A minibinder against Timema WD repeat domain phosphoinositide-interacting protein 4

The binder covers a patch of β-strands, with a little adjoining loop, on WD repeat domain phosphoinositide-interacting protein 4 from Timema. The patch mixes exposed backbone, hydrophobic side chains and charges of both signs. All structures and binding outcomes here are computed, and none has been measured.

The target sequence, possibly one domain of the protein, is MKSPEAMASGRGVLNLRFNQDQGCFSCCMETGLRIYNVDPLVEKAHFGMELMGSVGYCEMLYRTNLLAIVAGGARPKFADNTVLVYDDISKKFVLEFTFSSFVKNVKLRRDKLVVVLSHQIHVFSFPSPCQRLFTVETRVNNLGLCEVSPIVSAERQLLVFPGHKLGSVQLVVSIN

The starting binder, 76 residues long, is MRMRQFTSDVRSTAKAKELAEKYIENKEEQYGPDPNIRIRFKAKLYDEDTDEEIDLDDESANGRRLRLELTAEIDE

The binder's first strand pairs with the target through backbone hydrogen bonds from M3, Q5 and T7 to V94, E96, T98 and S100. Its loops and third strand reach target Q120, R132 and E137. Throughout, residues numbered up to 76 are the binder's and higher numbers are the target's. Each variant is built on and compared with the reference, the best design so far.

The first variant changes R to Y at position 4, where the first-strand arginine lies against target E96 in a salt bridge. The mutation may render the binder far less potent than the reference. No reliable pose emerges, and the loss of the charge pair is a plausible cause.

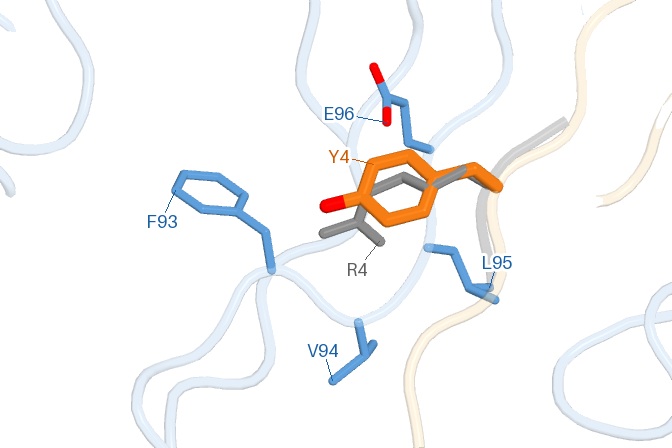
R to Y at position 4, overlaid on the earlier design's pose near target F93 to E96, with the old side chain gray, the new one orange and target residues blue. Only one of the repeated predictions is pictured each time, with dashes for its possible hydrogen bonds; some don't hold up in repeat predictions, and the text doesn't count them.

Further along the strand, S to A at position 8 replaces a serine that only grazes target S100. If it is introduced, the predicted verdict for binding is improvement. Alanine makes the same faint contact, so the interface offers no clear explanation. This variant becomes the reference.

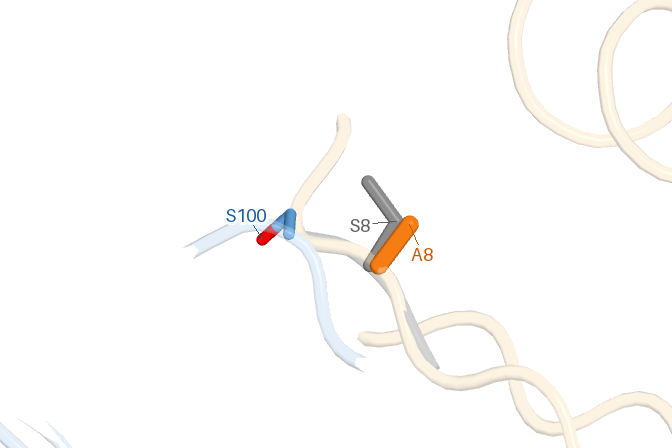
S to A at position 8, beside target S100.

R to I at position 4 replaces an arginine that, in this reference, hydrogen bonds to the backbone of target F93 as well as pairing with E96. In this variant, the modelled interaction is greatly weakened. The binder has no dependable placement. Isoleucine generally suits strands, but it can supply neither polar interaction.

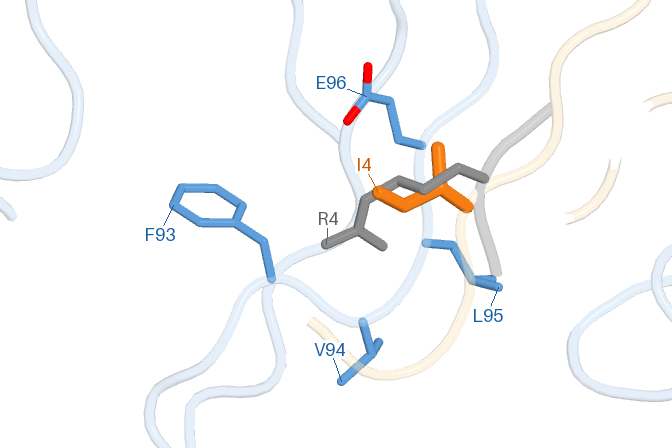
R to I at position 4, with target F93 to E96.

Two third-strand mutations come together, R to W at position 67 and E to L at position 69. R67 rests on target T135 near the like-charged R132, while E69 lies against R132 in a salt bridge. Due to the pair, the predicted interaction is severely undermined. No convincing pose is found. Either the bulky tryptophan or the lost salt bridge could be responsible.

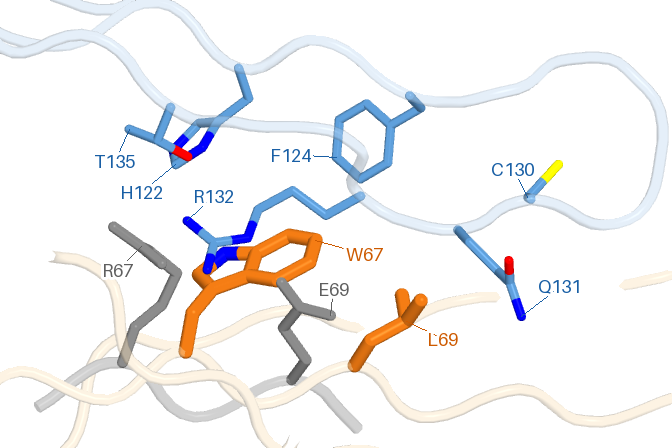
R to W at position 67 and E to L at position 69, near target H122, F124, R132 and T135.

R to G at position 2 removes a loop side chain that sits against target K92 and V94. With it, the modelled complex seems about as tightly bound as before. Glycine keeps just a trace of contact with V94, which suggests that the arginine's packing contributes little. The reference keeps R2.

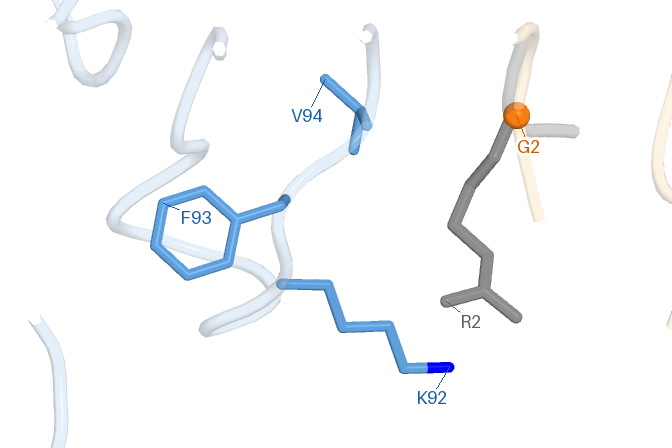
R to G at position 2, with target K92, F93 and V94.

D to V at position 9 alters a first-strand residue in light contact with target S100 and Q120. Carrying it, the binder is predicted to be greatly impaired in binding. Valine brushes S100 alone, and binder Q5 gains packing on F97. These small shifts hardly account for the loss, though a polar group near Q120 may matter.

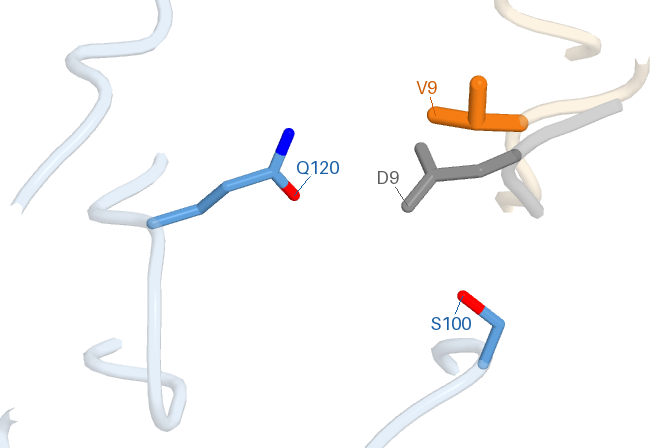
D to V at position 9, near target S100 and Q120.

R to Y at position 4 is now tried with A8 in place, removing the arginine's links to target E96 and the F93 backbone. It may leave the binder far less potent than the reference. Again the pose is unresolved, so an aromatic ring with a hydroxyl appears to be a poor substitute in either background.

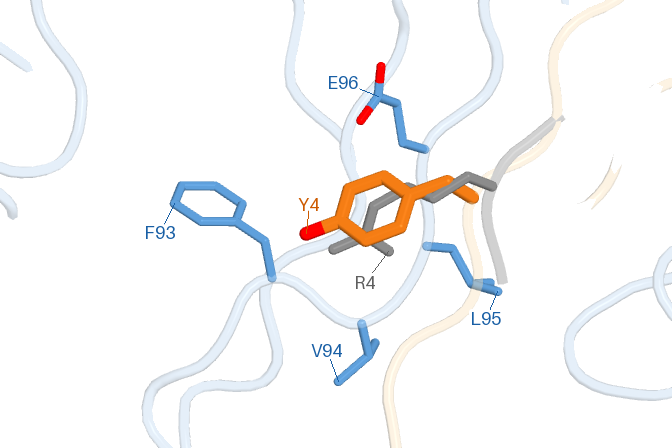
R to Y at position 4, with target F93 to E96.

Q to V at position 5 changes a residue whose backbone hydrogen bonds to target E96 and T98. If it is introduced, the expected verdict is severe impairment. The model yields no trustworthy pose. Valine has the same backbone groups, so those bonds do not explain the result, although its branched side chain may fit poorly near F97.

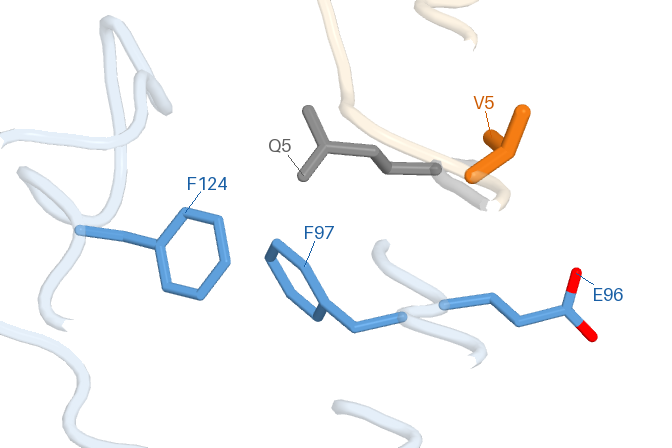
Q to V at position 5, overlaid on the earlier design's pose near target E96, F97 and F124.

A to V at position 20 falls in the binder's first helix, where alanine has no consistent contact with the target. In this variant, the predicted interaction is weakened. Valine also stays clear of the target, but binder R2 loses its packing on K92. The effect is probably indirect, since valine is bulkier and less suited to helices.

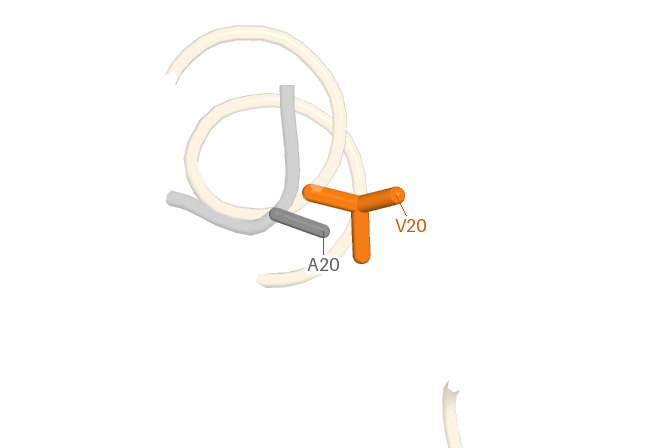
A to V at position 20, with no target residue near enough to draw.

The next variant combines R to K at position 2 with R to L at position 4. R2 touches target K92 and V94, and R4 engages E96 and the F93 backbone. Due to these mutations, the modelled interaction is undermined. K2 lies on F93 and V94, while L4 touches E96 without either of arginine's polar interactions. Packing on F97 shifts from binder M3 to Q5. Since position 2 tolerates glycine, position 4 is the likelier cause, though it is not isolated here.

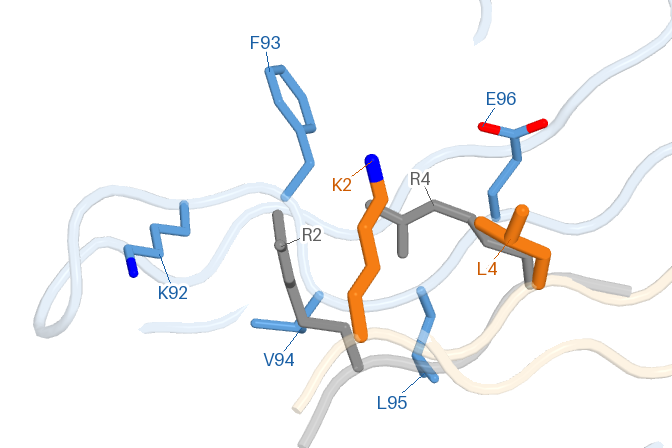
R to K at position 2 and R to L at position 4, along target K92 to E96.

E to M at position 48 replaces a loop glutamate that hydrogen bonds to target Q120 but sits near the negative E137. With it, the complex seems more tightly bound in the prediction. Methionine touches both residues only lightly, so relief of charge repulsion probably outweighs the lost hydrogen bond. This becomes the reference, carrying A8 and M48.

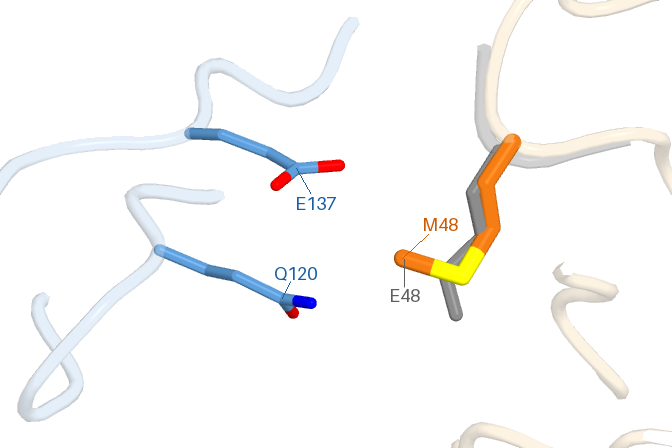
E to M at position 48, near target Q120 and E137.

R to H at position 4 exchanges the arginine paired with target E96 for a shorter polar residue. Carrying it, the binder is expected to be greatly impaired in binding. Histidine still lies against E96 and hydrogen bonds to it. Elsewhere, binder R67 gains a salt bridge with E137, and D9 comes near that same negative charge. A hydrogen bond from a largely neutral ring apparently cannot replace the charge pair.

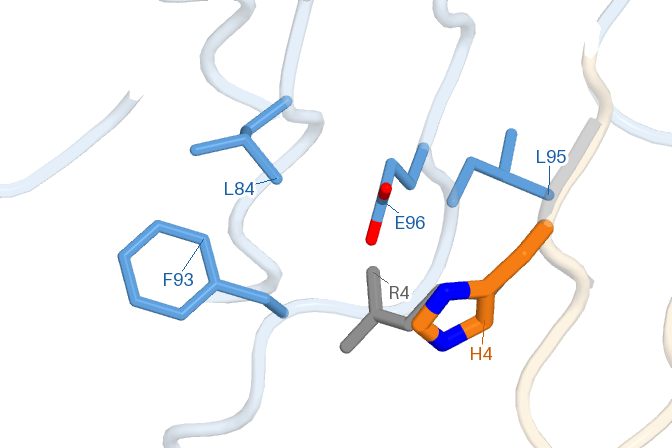
R to H at position 4, with target L84, F93, L95 and E96.

R to K at position 67 changes a residue lying against target H122, T135 and the like-charged R132. It may render the binder less potent than the reference. Lysine keeps H122 and T135 and hydrogen bonds to Q120, but leaves R132. Binder Q5 gains packing on F97, while K27 loses its salt bridge with E96. Keeping the positive charge while giving up packing on R132 may be a poor trade.

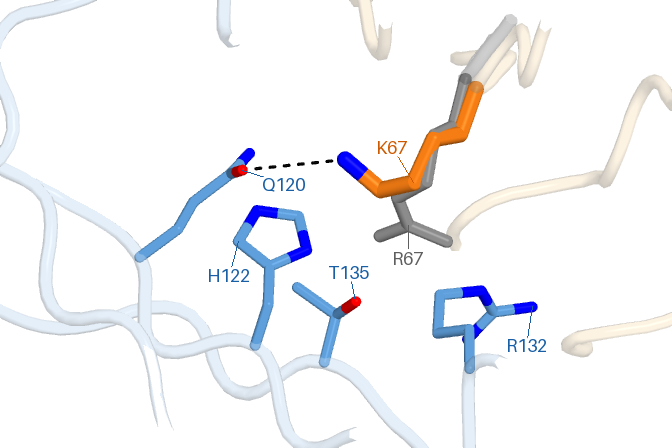
R to K at position 67, among target Q120, H122, R132 and T135.

F to Y at position 6 comes with D to Y at position 51. F6 rests on target T98, and the loop residue D51 forms a salt bridge with R132. If both are introduced, the predicted verdict is severe impairment. No pose can be trusted. Losing a partner for R132 is a reasonable explanation, but the added hydroxyl at position 6 may also contribute.

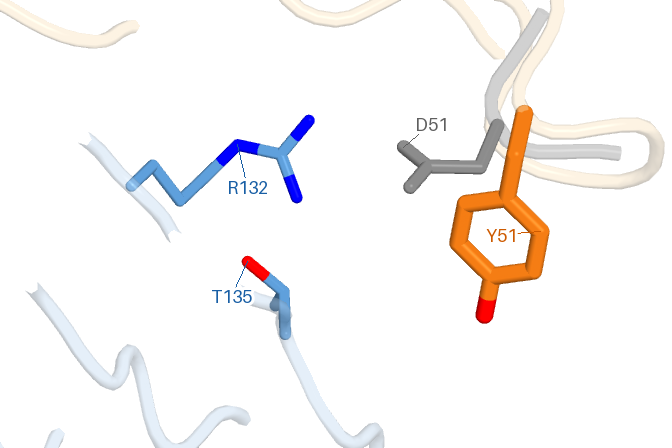
D to Y at position 51, overlaid on the earlier design's pose near target R132 and T135.

A to G at position 8 removes a methyl group from a residue that scarcely meets target S100. In this variant, the computed interaction is strengthened. The faint contact persists and binder K27 loses its salt bridge with E96, so the contacts do not explain the gain. The reference now carries G8 and M48.

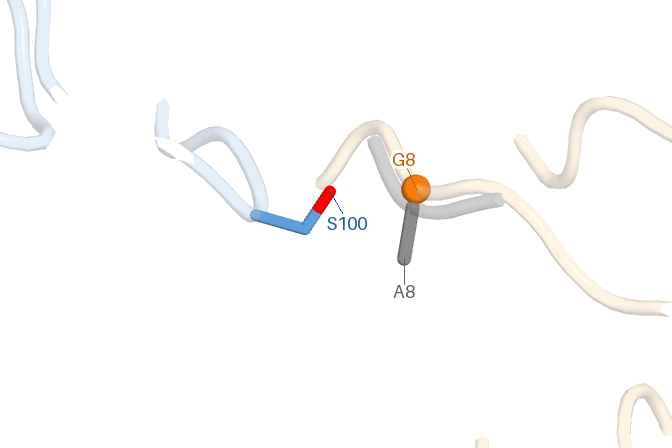
A to G at position 8, beside target S100.

T to S at position 7 is paired with R to D at position 67. T7 makes backbone hydrogen bonds to target T98 and S100 and lies on F99, while R67 touches R132 and T135. Due to the pair, the predicted interaction is severely undermined. The binder finds no reliable position. Aspartate might be expected to suit R132, but both replacements are smaller and may give up useful packing. Their effects cannot be separated.

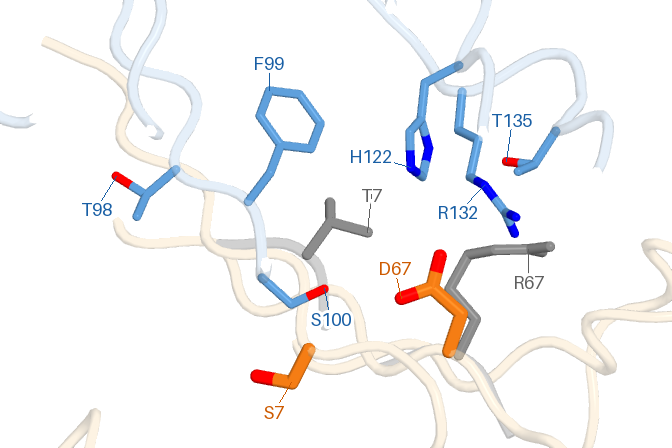
T to S at position 7 and R to D at position 67, with target T98 to S100, H122, R132 and T135.

G to S at position 8 comes with R to L at position 67. G8 skims target S100, and R67 lies against T135 and the like-charged R132. With both, the modelled complex seems more tightly bound. Serine's contact remains faint, while leucine settles against H122 and R132. Binder M1 gains packing on F93, V94 and L95, as R2 leaves V94, R4 loses its bond to F93, and D49 no longer sits near E137. Leucine plausibly offers packing without repulsion, though neither mutation is tested alone on this reference. Both are carried forward.

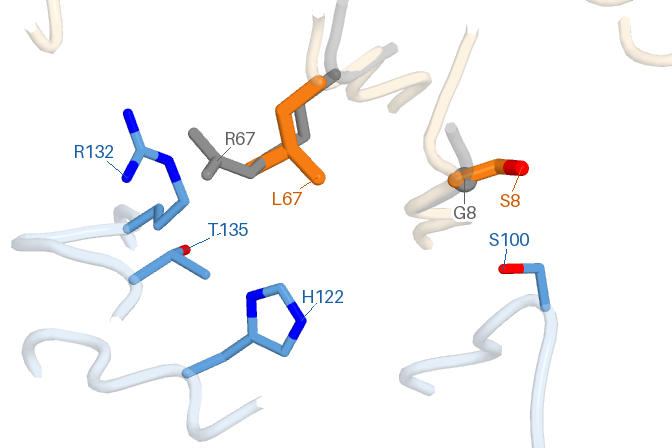
G to S at position 8 and R to L at position 67, near target S100, H122, R132 and T135.

R to I at position 4 is combined with Y to M at position 46. R4 pairs with target E96, and the second-strand Y46 lies against R132. Carrying both, the binder is predicted to be impaired relative to the reference. Isoleucine touches E96 without a salt bridge, and methionine hardly reaches R132. Binder M1 loses its packing on F93 to L95, while R2 regains V94. Either mutation could contribute, and neither is kept.

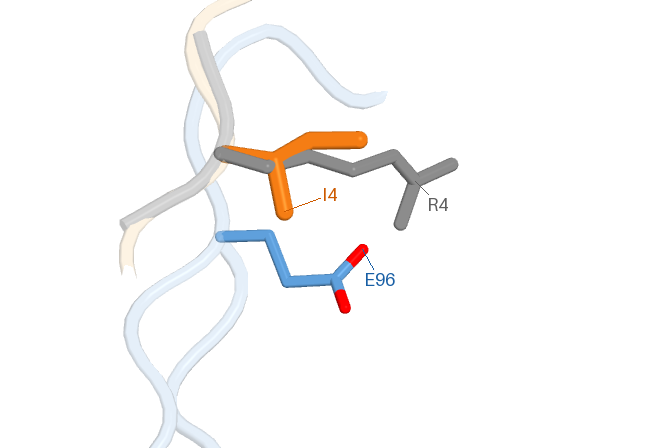
R to I at position 4, beside target E96.

The best design is the variant that introduces L67. With position 8 back at serine, it differs from the start only by E to M at position 48 and R to L at position 67. It is predicted to bind far better than the start, with a confidently modelled interface.

Its sequence is MRMRQFTSDVRSTAKAKELAEKYIENKEEQYGPDPNIRIRFKAKLYDMDTDEEIDLDDESANGRRLLLELTAEIDE

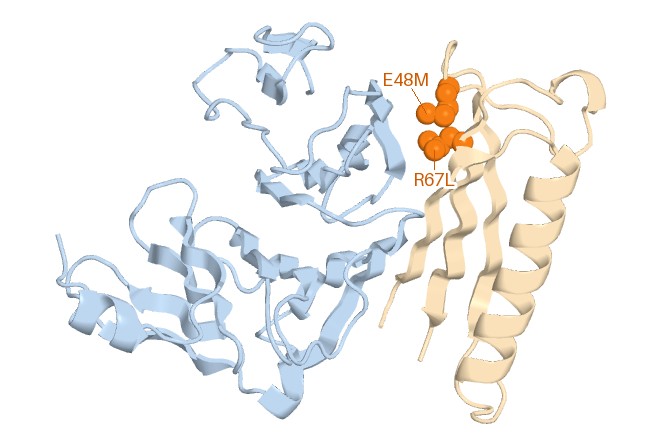
The final complex, with the target pale blue, the binder pale orange and side chains that differ from the start as orange spheres.

The predictions favor a binder that pairs its first strand with target V94 to S100 and keeps arginine at position 4 for E96. Every variant replacing that arginine fares worse, whether the substitute is aromatic, aliphatic or polar. They also favor keeping Q5 and D9, which hydrogen bonds to Q120 in the final model, and avoiding valine at either site or at helix position 20. M1 and M3 supply hydrophobic packing around L95, and F6 and T7 cover T98 and F99, though none is changed alone. Position 2 tolerates losing its side chain, and only small residues are explored at position 8.

Around target R132, the favored arrangement has acidic partners at positions 51 and 69, tyrosine packing at 46, and a medium-sized hydrophobic residue at 67 that also meets H122. That evidence comes mostly from paired mutations. Lysine at 67 is disfavored, as are the tested pairs containing tryptophan or aspartate there. Near target E137, the predictions favor neutral methionine over glutamate at position 48, with R65 providing the opposite charge.